The target is a flavin reductase like domain-containing protein from Cytophagia, and the sequence here may be one domain of it.

Target sequence: MARRLLKYKNYDIHSITTATPDGRRNANIAMWITQTAMGGKMLCVALDKTDYTLELVKESGILNVNLLAEEQTKLIARLGRKSGRDTDKFKNLACETDERGCPYLTEAVGYVQCQVTGSADSGDHEVVVCEVLKQTVLHPEKKVMTHHFLREKGLVRG

The binder is a helical minibinder of 94 residues.

Starting sequence: SKFKKLLEKIKKEVEEMAKKGEISEKDAKIIKELLKRLAKGGFPKALQKIAEKLSKKARKALLKLLKKKPPSNGIHQLIFIIKRADEEEKKKSS

This is the structural model for those sequences.
């Protein structure tokens, strides 16, 4: 049986990282991110309405989009299956903070520094509209992790 | 919380700066509004607009105060917001 059309799409795998002024922080796994303006000046980031990361992004108004590398597959379980509400996901994680105090993953291909400008309801997700403040390439030699790559490795269904 | 205690300490220091004449009472009120909004989790763009109302003297004085504080997310975000306000003012003057 043929899969639904959107299952044929390949998506880059990202981690969305954020931090609030009072020091709460979190990271997730997210796929539905896209450039929405010429020159990479705007992004849309779709986040599950139940995601603790979305809750924090709505309070902080800032985030980093971390473009994950193929060798970071252990992050899928670490960041995607656990809520960070009760656990510091950043313990023993290779990360630093940008000038805003927002985390970024130092082993990722790179990260996009973002500021929230608005959002839209999208059913079970909220689409967060972001202004891009800076794009930083950390490891240009690394291959971007994708959903098809994870499926070939048996790390995700479908 | 530690964050709210930090903001209250900064508020008192700002009030003292105004008493000494280092900043105006008007600027002190604006800084206190900025701190109040940050405590509630205001968006950086909205906080930046408040910071743009400060005189250049007041922004410089506040930056000096904040840079003496131990590093924290709140301090980093405040410094970032004030620097963005300075950048926006330079655009308007060009």
């Amino acid at each position: 049986m043929a899969r639904r059309l959107l299952k044929y799409k390949n998506y880059d795998i990202h981690s969305i990282t954020t931090a609030t002024p009072d020091g709460r922080r979190n990271a997730n796994i997210a796929m539905w991110i896209t450039q929405t303006a010429m020159g990479g000046k705007m992004l849309c980031v779709a986040l599950d309405k139940t995601d603790y990361t979305l809750e924090l992004v709505k309070e902080s108004g800032i985030l980093n989009v971390n473009l994950l590398a193929e060798e970071q597959t252990k992050l899928i379980a670490r960041l995607g299956r656990k809520s960070g509400r009760d656990t510091d996901k950043f313990k023993n994680l290779a990360c630093e903070t940008d000038e805003r105090g927002c985390p970024y993953l130092t082993e990722a291909v790179g990260y996009v520094q973002c500021q929230v400008t608005g959002s839209a309801d999208s059913g079970d997700h909220e689409v967060v509209v972001c202004e891009v403040l800076k794009q930083t390439v950390l490891h240009p030699e690394k291959k971007v992790m994708t959903h098809h790559f994870l499926r070939e490795k048996g790390l995700v269904r479908g | 919380s530690k964050f709210k205690k930090l903001l209250e300490k900064i508020k008192k220091e700002v009030e003292e700066m105004a008493k000494k004449g280092e900043i105006s009472e008007k600027d002190a009120k604006i800084i206190k509004e900025l701190l109040k909004r940050l405590a509630k989790g205001g968006f950086p763009k909205a906080l930046q607009k408040i910071a743009e109302k400060l005189s250049k003297k007041a922004r410089k004085a506040l930056l000096k105060l904040l840079k003496k504080k131990p590093p924290s997310n709140g301090i980093h975000q405040l410094i970032f917001i004030i620097k963005r306000a300075d950048e926006e003012e330079k655009k308007k003057s060009s």

The site on the target takes in the strand and loop from A19 to G23, the stretch from K58 to I62, a loop from E99 to G101, and strand residues Q115 to T117, E131 and L133. Nothing here is measured: every structure and every effect on binding comes from a computed prediction. All mutations are in the binder, and each mutant is compared with the parent, the best design up to that point.

Is L38F+H76A+Q77T an upgrade? No, it is a predicted downgrade. In the parent, binder L38 in helix 2 rests on target P21. In helix 5, H76 lies against target R100, while Q77 touches target P21 and hydrogen bonds to the backbone of target A19. The mutant has no reliable placement on the target, and the blame cannot be divided among the mutations.

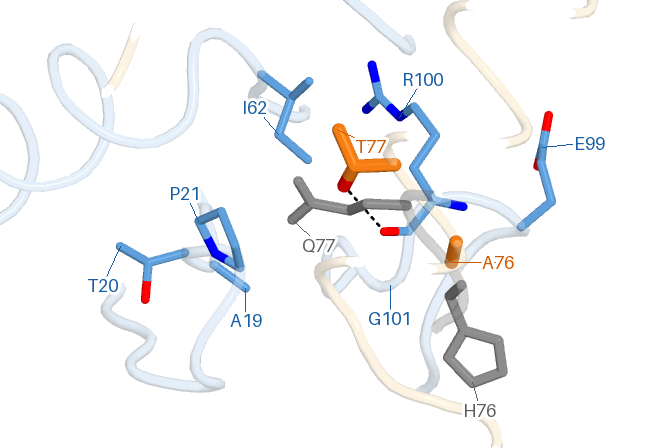
Q77T and H76A near target A19, P21 and R100, with old side chains gray, new ones orange and target residues blue. Only one of the repeated predictions is pictured each time, with dashes for its possible hydrogen bonds; some don't hold up in repeat predictions, and the text doesn't count them.

Would F3L+S72L+H76G be a step backward? Yes, predicted binding worsens. Binder F3, in helix 1, covers target P21 and D22, whereas the loop residue S72 has no regular partner. Glycine at 76 removes the ring that meets target R100 and tends to loosen a helix. Any of the changes could be why the mutant's binding mode is uncertain.

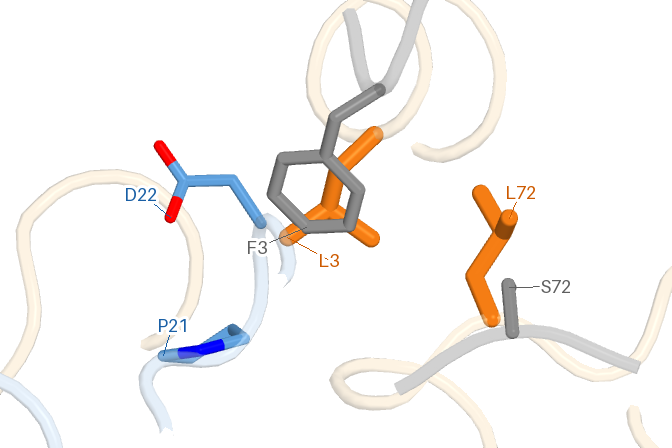
F3L and S72L with target P21 and D22.

What does F80W do to binding strength? It is predicted to decrease. Binder F80, in helix 5, sits against target E99, R100 and L133, where a phenyl ring can meet leucine and the carbon stems of the charged side chains. With tryptophan no convincing complex forms, perhaps because the larger ring does not fit.

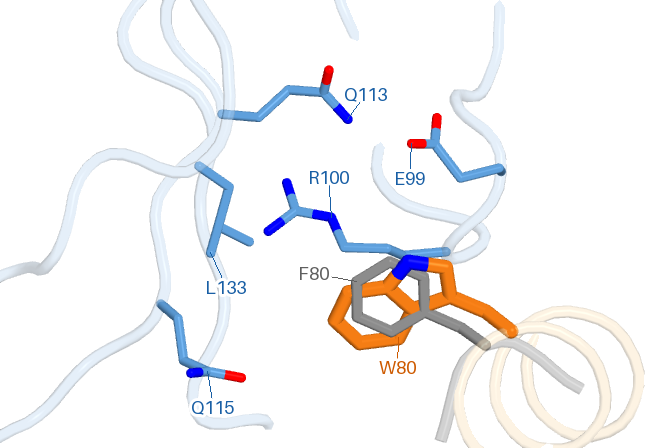
F80W beside target E99, R100 and L133.

Is F3L+Q77A+F80Y an upgrade? No, the prediction is a downgrade. The binder gives up its ring at target P21 and D22 and its hydrogen bond to target A19, and adds a hydroxyl to the ring beside target L133. Its position becomes uncertain, with no single mutation identifiable as the cause.

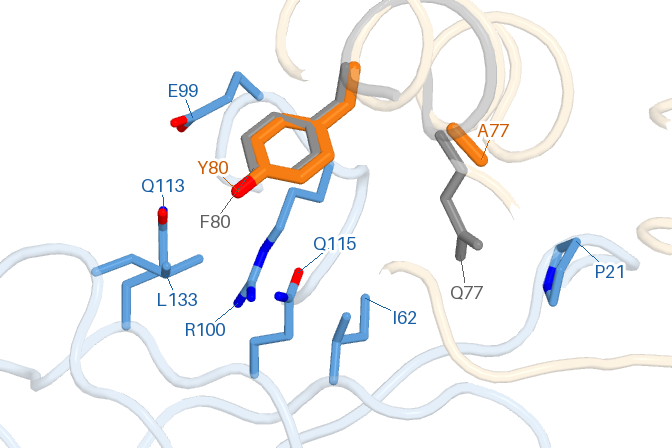
F80Y and Q77A, overlaid on the parent's pose, near target P21, I62, R100 and L133.

Would F3V set this binder back? Yes, binding is expected to weaken. Aromatic rings stack well on proline, and the short, branched valine probably cannot cover target P21 and D22 as binder F3 does. This change alone leaves the complex poorly defined.

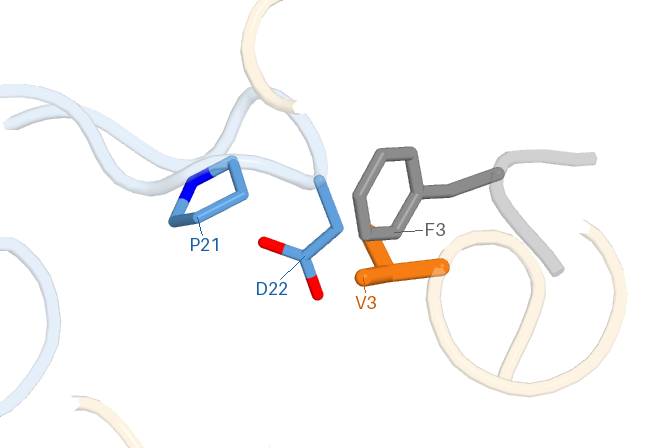
F3V next to target P21 and D22.

How does R84T affect binding strength? It is predicted to be about unchanged. Binder R84, in helix 5, only grazes target Q115, E131 and L133, and threonine makes no lasting contact. An arginine near a glutamate looks useful, but this one seems to add little.

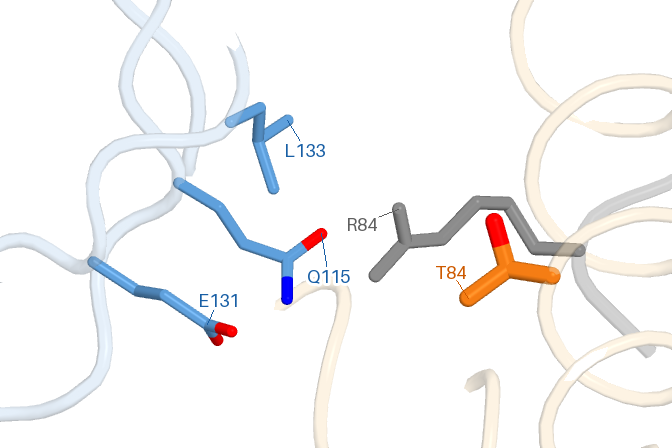
R84T with target Q115, E131 and L133.

Is R84G an upgrade? No, it is more of a sidegrade in the prediction. Glycine also gives up the faint contacts with target Q115, E131 and L133, which supports the view that binder position 84 is peripheral. The parent is still the starting design.

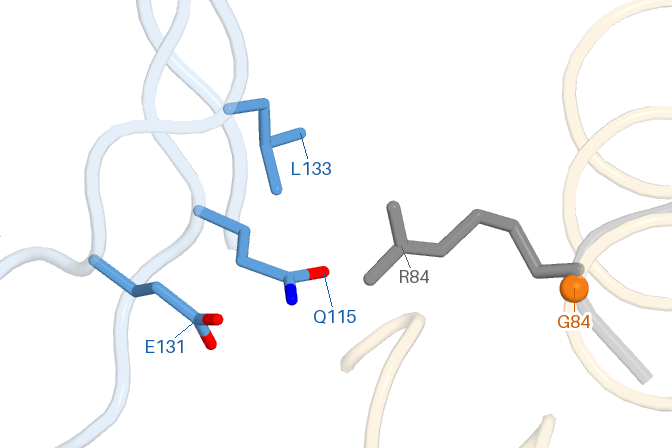
R84G with target Q115, E131 and L133.

Would Q77M be a step backward? No, it is a predicted step forward. Binder Q77 hydrogen bonds to the backbone of target A19 and touches target P21; methionine settles against target I62 instead. A flexible nonpolar side chain on isoleucine seems worth more than a hydrogen bond that must compete with water. The threonine and alanine tried earlier may be too short to do the same. Q77M is carried forward.

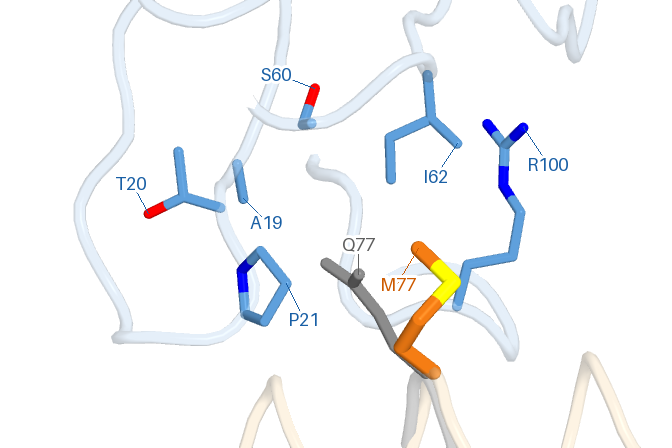
Q77M among target A19, P21 and I62.

What is the impact of L38Q on binding strength? It is predicted to fall sharply. Binder L38 offers a nonpolar surface to target P21. Glutamine is similar in size but polar, and the mutant finds no dependable pose. The likely cost is hydrophobic packing, against the proline or within the binder itself.

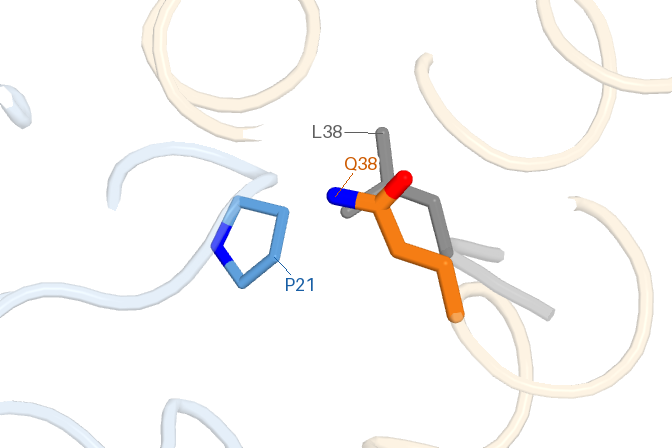
L38Q beside target P21.

Is N73L an upgrade? No, it is a large predicted downgrade. Binder N73, in helix 5, hydrogen bonds to the backbone of target T20 and nestles against target P21 and G23. Leucine has a comparable shape but cannot form that bond, which may be why the binder loses its clear position.

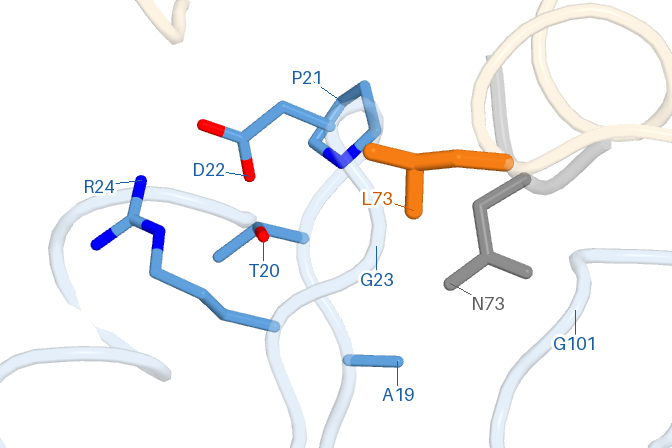
N73L, overlaid on the parent's pose, near target T20, P21 and G23.

Would F43L+L62F+H76F be a step backward? No, predicted binding improves. In a binder loop, F43 touches target K58, G61 and V116, while leucine keeps only V116. Binder position 62, in helix 4, has no consistent target contact before or after. F76 lies on target R100 and G101 as histidine does, but with a less polar ring that may suit the arginine better. Binder P44 also shifts from target I62 to Q115. No mutation can be credited alone, and all three enter the parent.

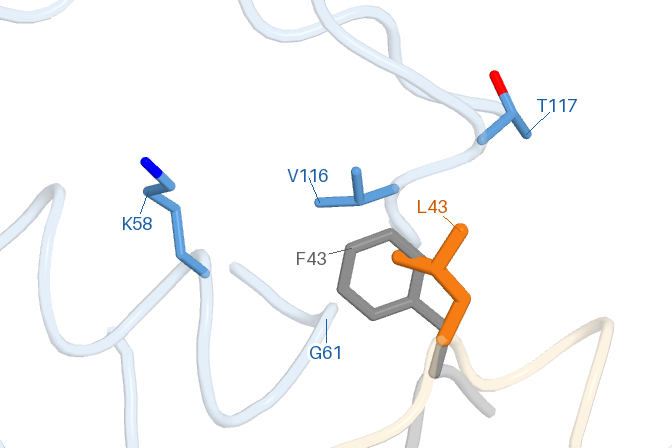
F43L with target K58, G61 and V116.

What happens to binding strength with F3Y+L38W+F80V? It drops steeply in the prediction. Binder F3 and L38 both meet target P21, so enlarging them together may crowd it, while valine removes the ring that binder F80 lays on target R100. The mutant has no trustworthy pose to tell these effects apart.

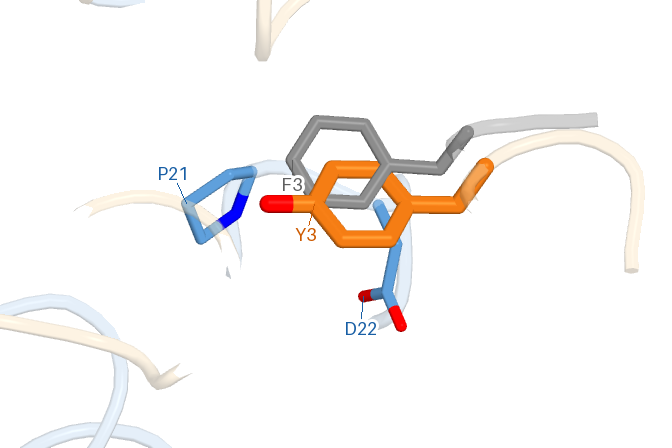
F3Y next to target P21 and D22.

Is G41P+I75V an upgrade? Yes, a predicted upgrade. Binder G41, in a loop, merely brushes target K58 and E59, whereas proline sits against E59 and may also stiffen the loop. Position 75, in helix 5, makes no regular target contact with either side chain. The proline is the more visible explanation, but it is not tested alone. Both mutations are kept.

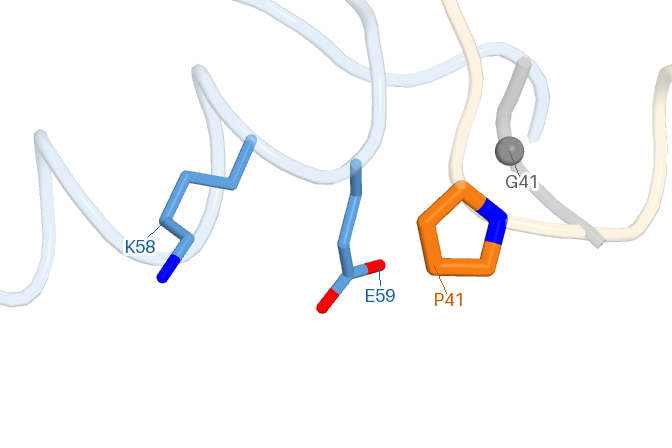
G41P beside target K58 and E59.

Would N73S be a step backward? Yes, predicted binding worsens greatly. Serine still touches target P21 but loses the hydrogen bond to the T20 backbone and the contact with G23. Taken with N73L, this suggests that binder position 73 needs both the polar group and the reach of asparagine.

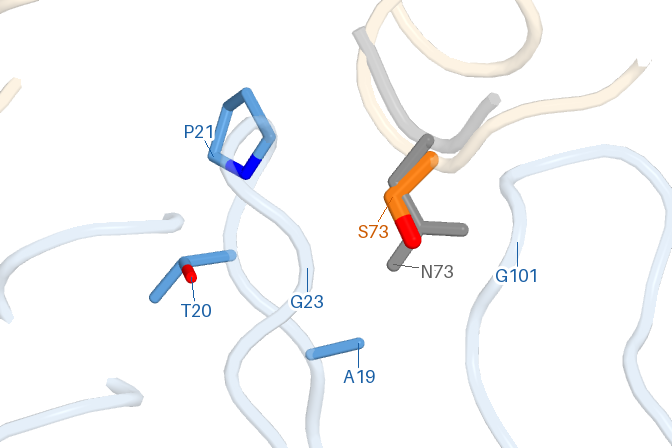
N73S near target T20, P21 and G23.

How does binding strength respond to G42Y? It is expected to decrease greatly. Binder G42, in the loop, skims the target from K58 to G61, and with tyrosine the complex cannot be placed with any assurance. There may be no room for a ring, or the loop may need a backbone shape that glycine adopts most easily.

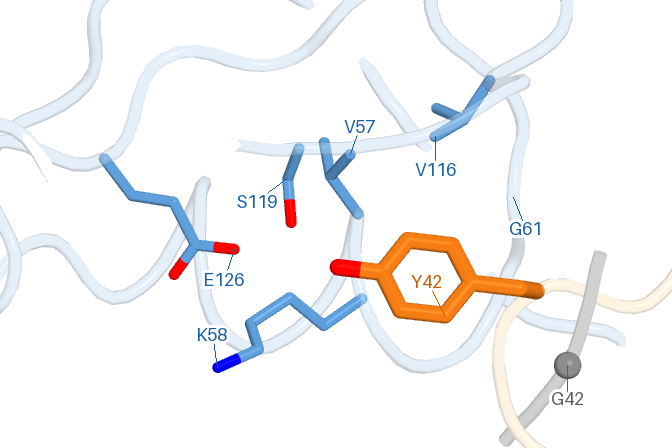
G42Y near target K58, G61 and V116.

Is L43Y+G74T an upgrade? No, it is a severe downgrade in the prediction. Binder Y43 meets target V116 as leucine does. In helix 5, T74 keeps glycine's backbone hydrogen bond to target P21 and adds another from its side chain. Binder M77 gains a contact with target P21, while binder P44 loses target Q115. These contacts do not readily explain so large a loss, but they show that an added hydrogen bond is no guarantee of improvement.

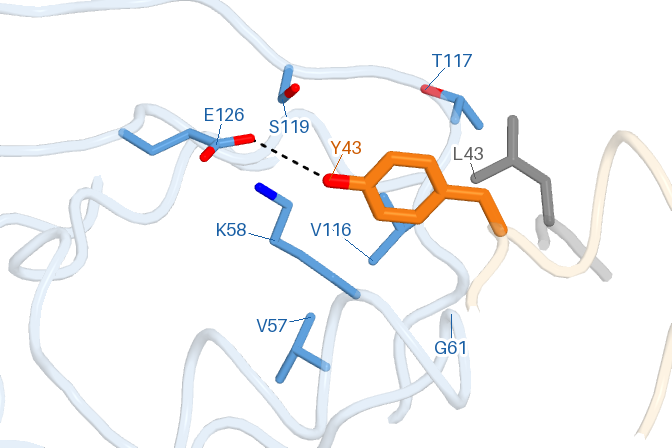
L43Y with target K58, G61 and V116.

Would F3Y on its own be a step backward? Yes, predicted binding is far weaker. Tyrosine lies on target P21 and D22 just as binder F3 does, so the contacts give no reason. The added hydroxyl may be poorly accommodated; with F3V, the result points to a need for both a ring and a nonpolar tip.

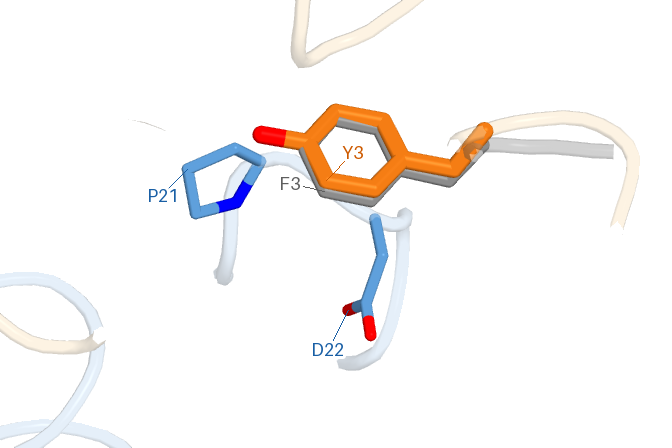
F3Y against target P21 and D22.

What does P41R do to binding strength? It is predicted to decrease sharply. Binder P41 rests on target E59, and although arginine could in principle pair with that glutamate, the mutant has no well-defined pose. Arginine is flexible, like the original glycine, and also brings bulk and a positive charge near target K58. The compact, rigid proline may simply suit this loop better.

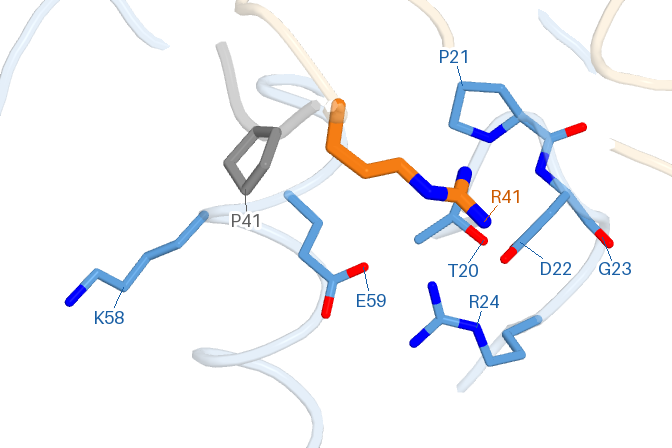
P41R, overlaid on the parent's pose, with target P21, D22, K58 and E59.

The best design overall is the starting binder with G41P+F43L+L62F+I75V+H76F+Q77M. It is predicted to bind far better than the start, and its interface is modelled with confidence.

Final sequence: SKFKKLLEKIKKEVEEMAKKGEISEKDAKIIKELLKRLAKPGLPKALQKIAEKLSKKARKAFLKLLKKKPPSNGVFMLIFIIKRADEEEKKKSS

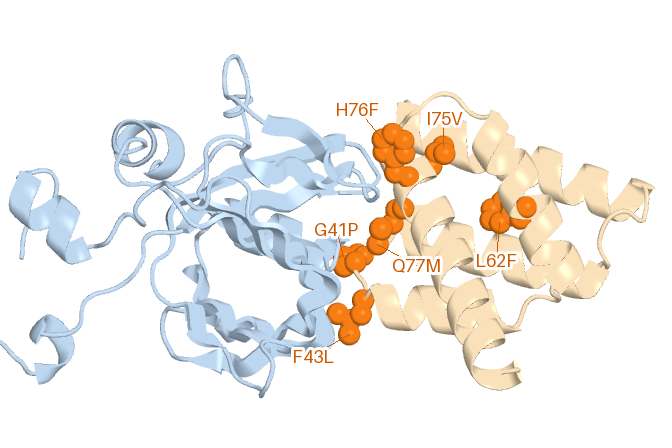
The whole final complex, with the target pale blue, the binder pale orange and the side chains that differ from the start as orange spheres.

The predictions favor a binder that fits closely around target P21. That means phenylalanine at binder position 3 and leucine at 38 for nonpolar cover, asparagine at 73 to hydrogen bond with the target T20 backbone, and glycine at 74, whose backbone bonds to P21. Along the rest of helix 5, they favor methionine at 77 against target I62 and phenylalanines at 76 and 80 against target R100, with G101 and L133 alongside. Around binder positions 41 to 44, they favor compact residues: P41 on target E59, glycine at 42, L43 on target V116, and P44 on target G61 and Q115. Of these choices, P41, L43, G74 and F76 have less direct support, since some or all of the evidence comes from combined mutations. Binder position 84 appears to matter little.

The predictions disfavor shrinking F3 or giving it a hydroxyl, making position 38 polar, trading N73 for a nonpolar or shorter residue, enlarging F80 to tryptophan, and putting bulky side chains at 41 or 42. Although the site has many charged residues, the modelled interface rests mainly on well-sized nonpolar side chains and precisely placed hydrogen bonds to the target's backbone.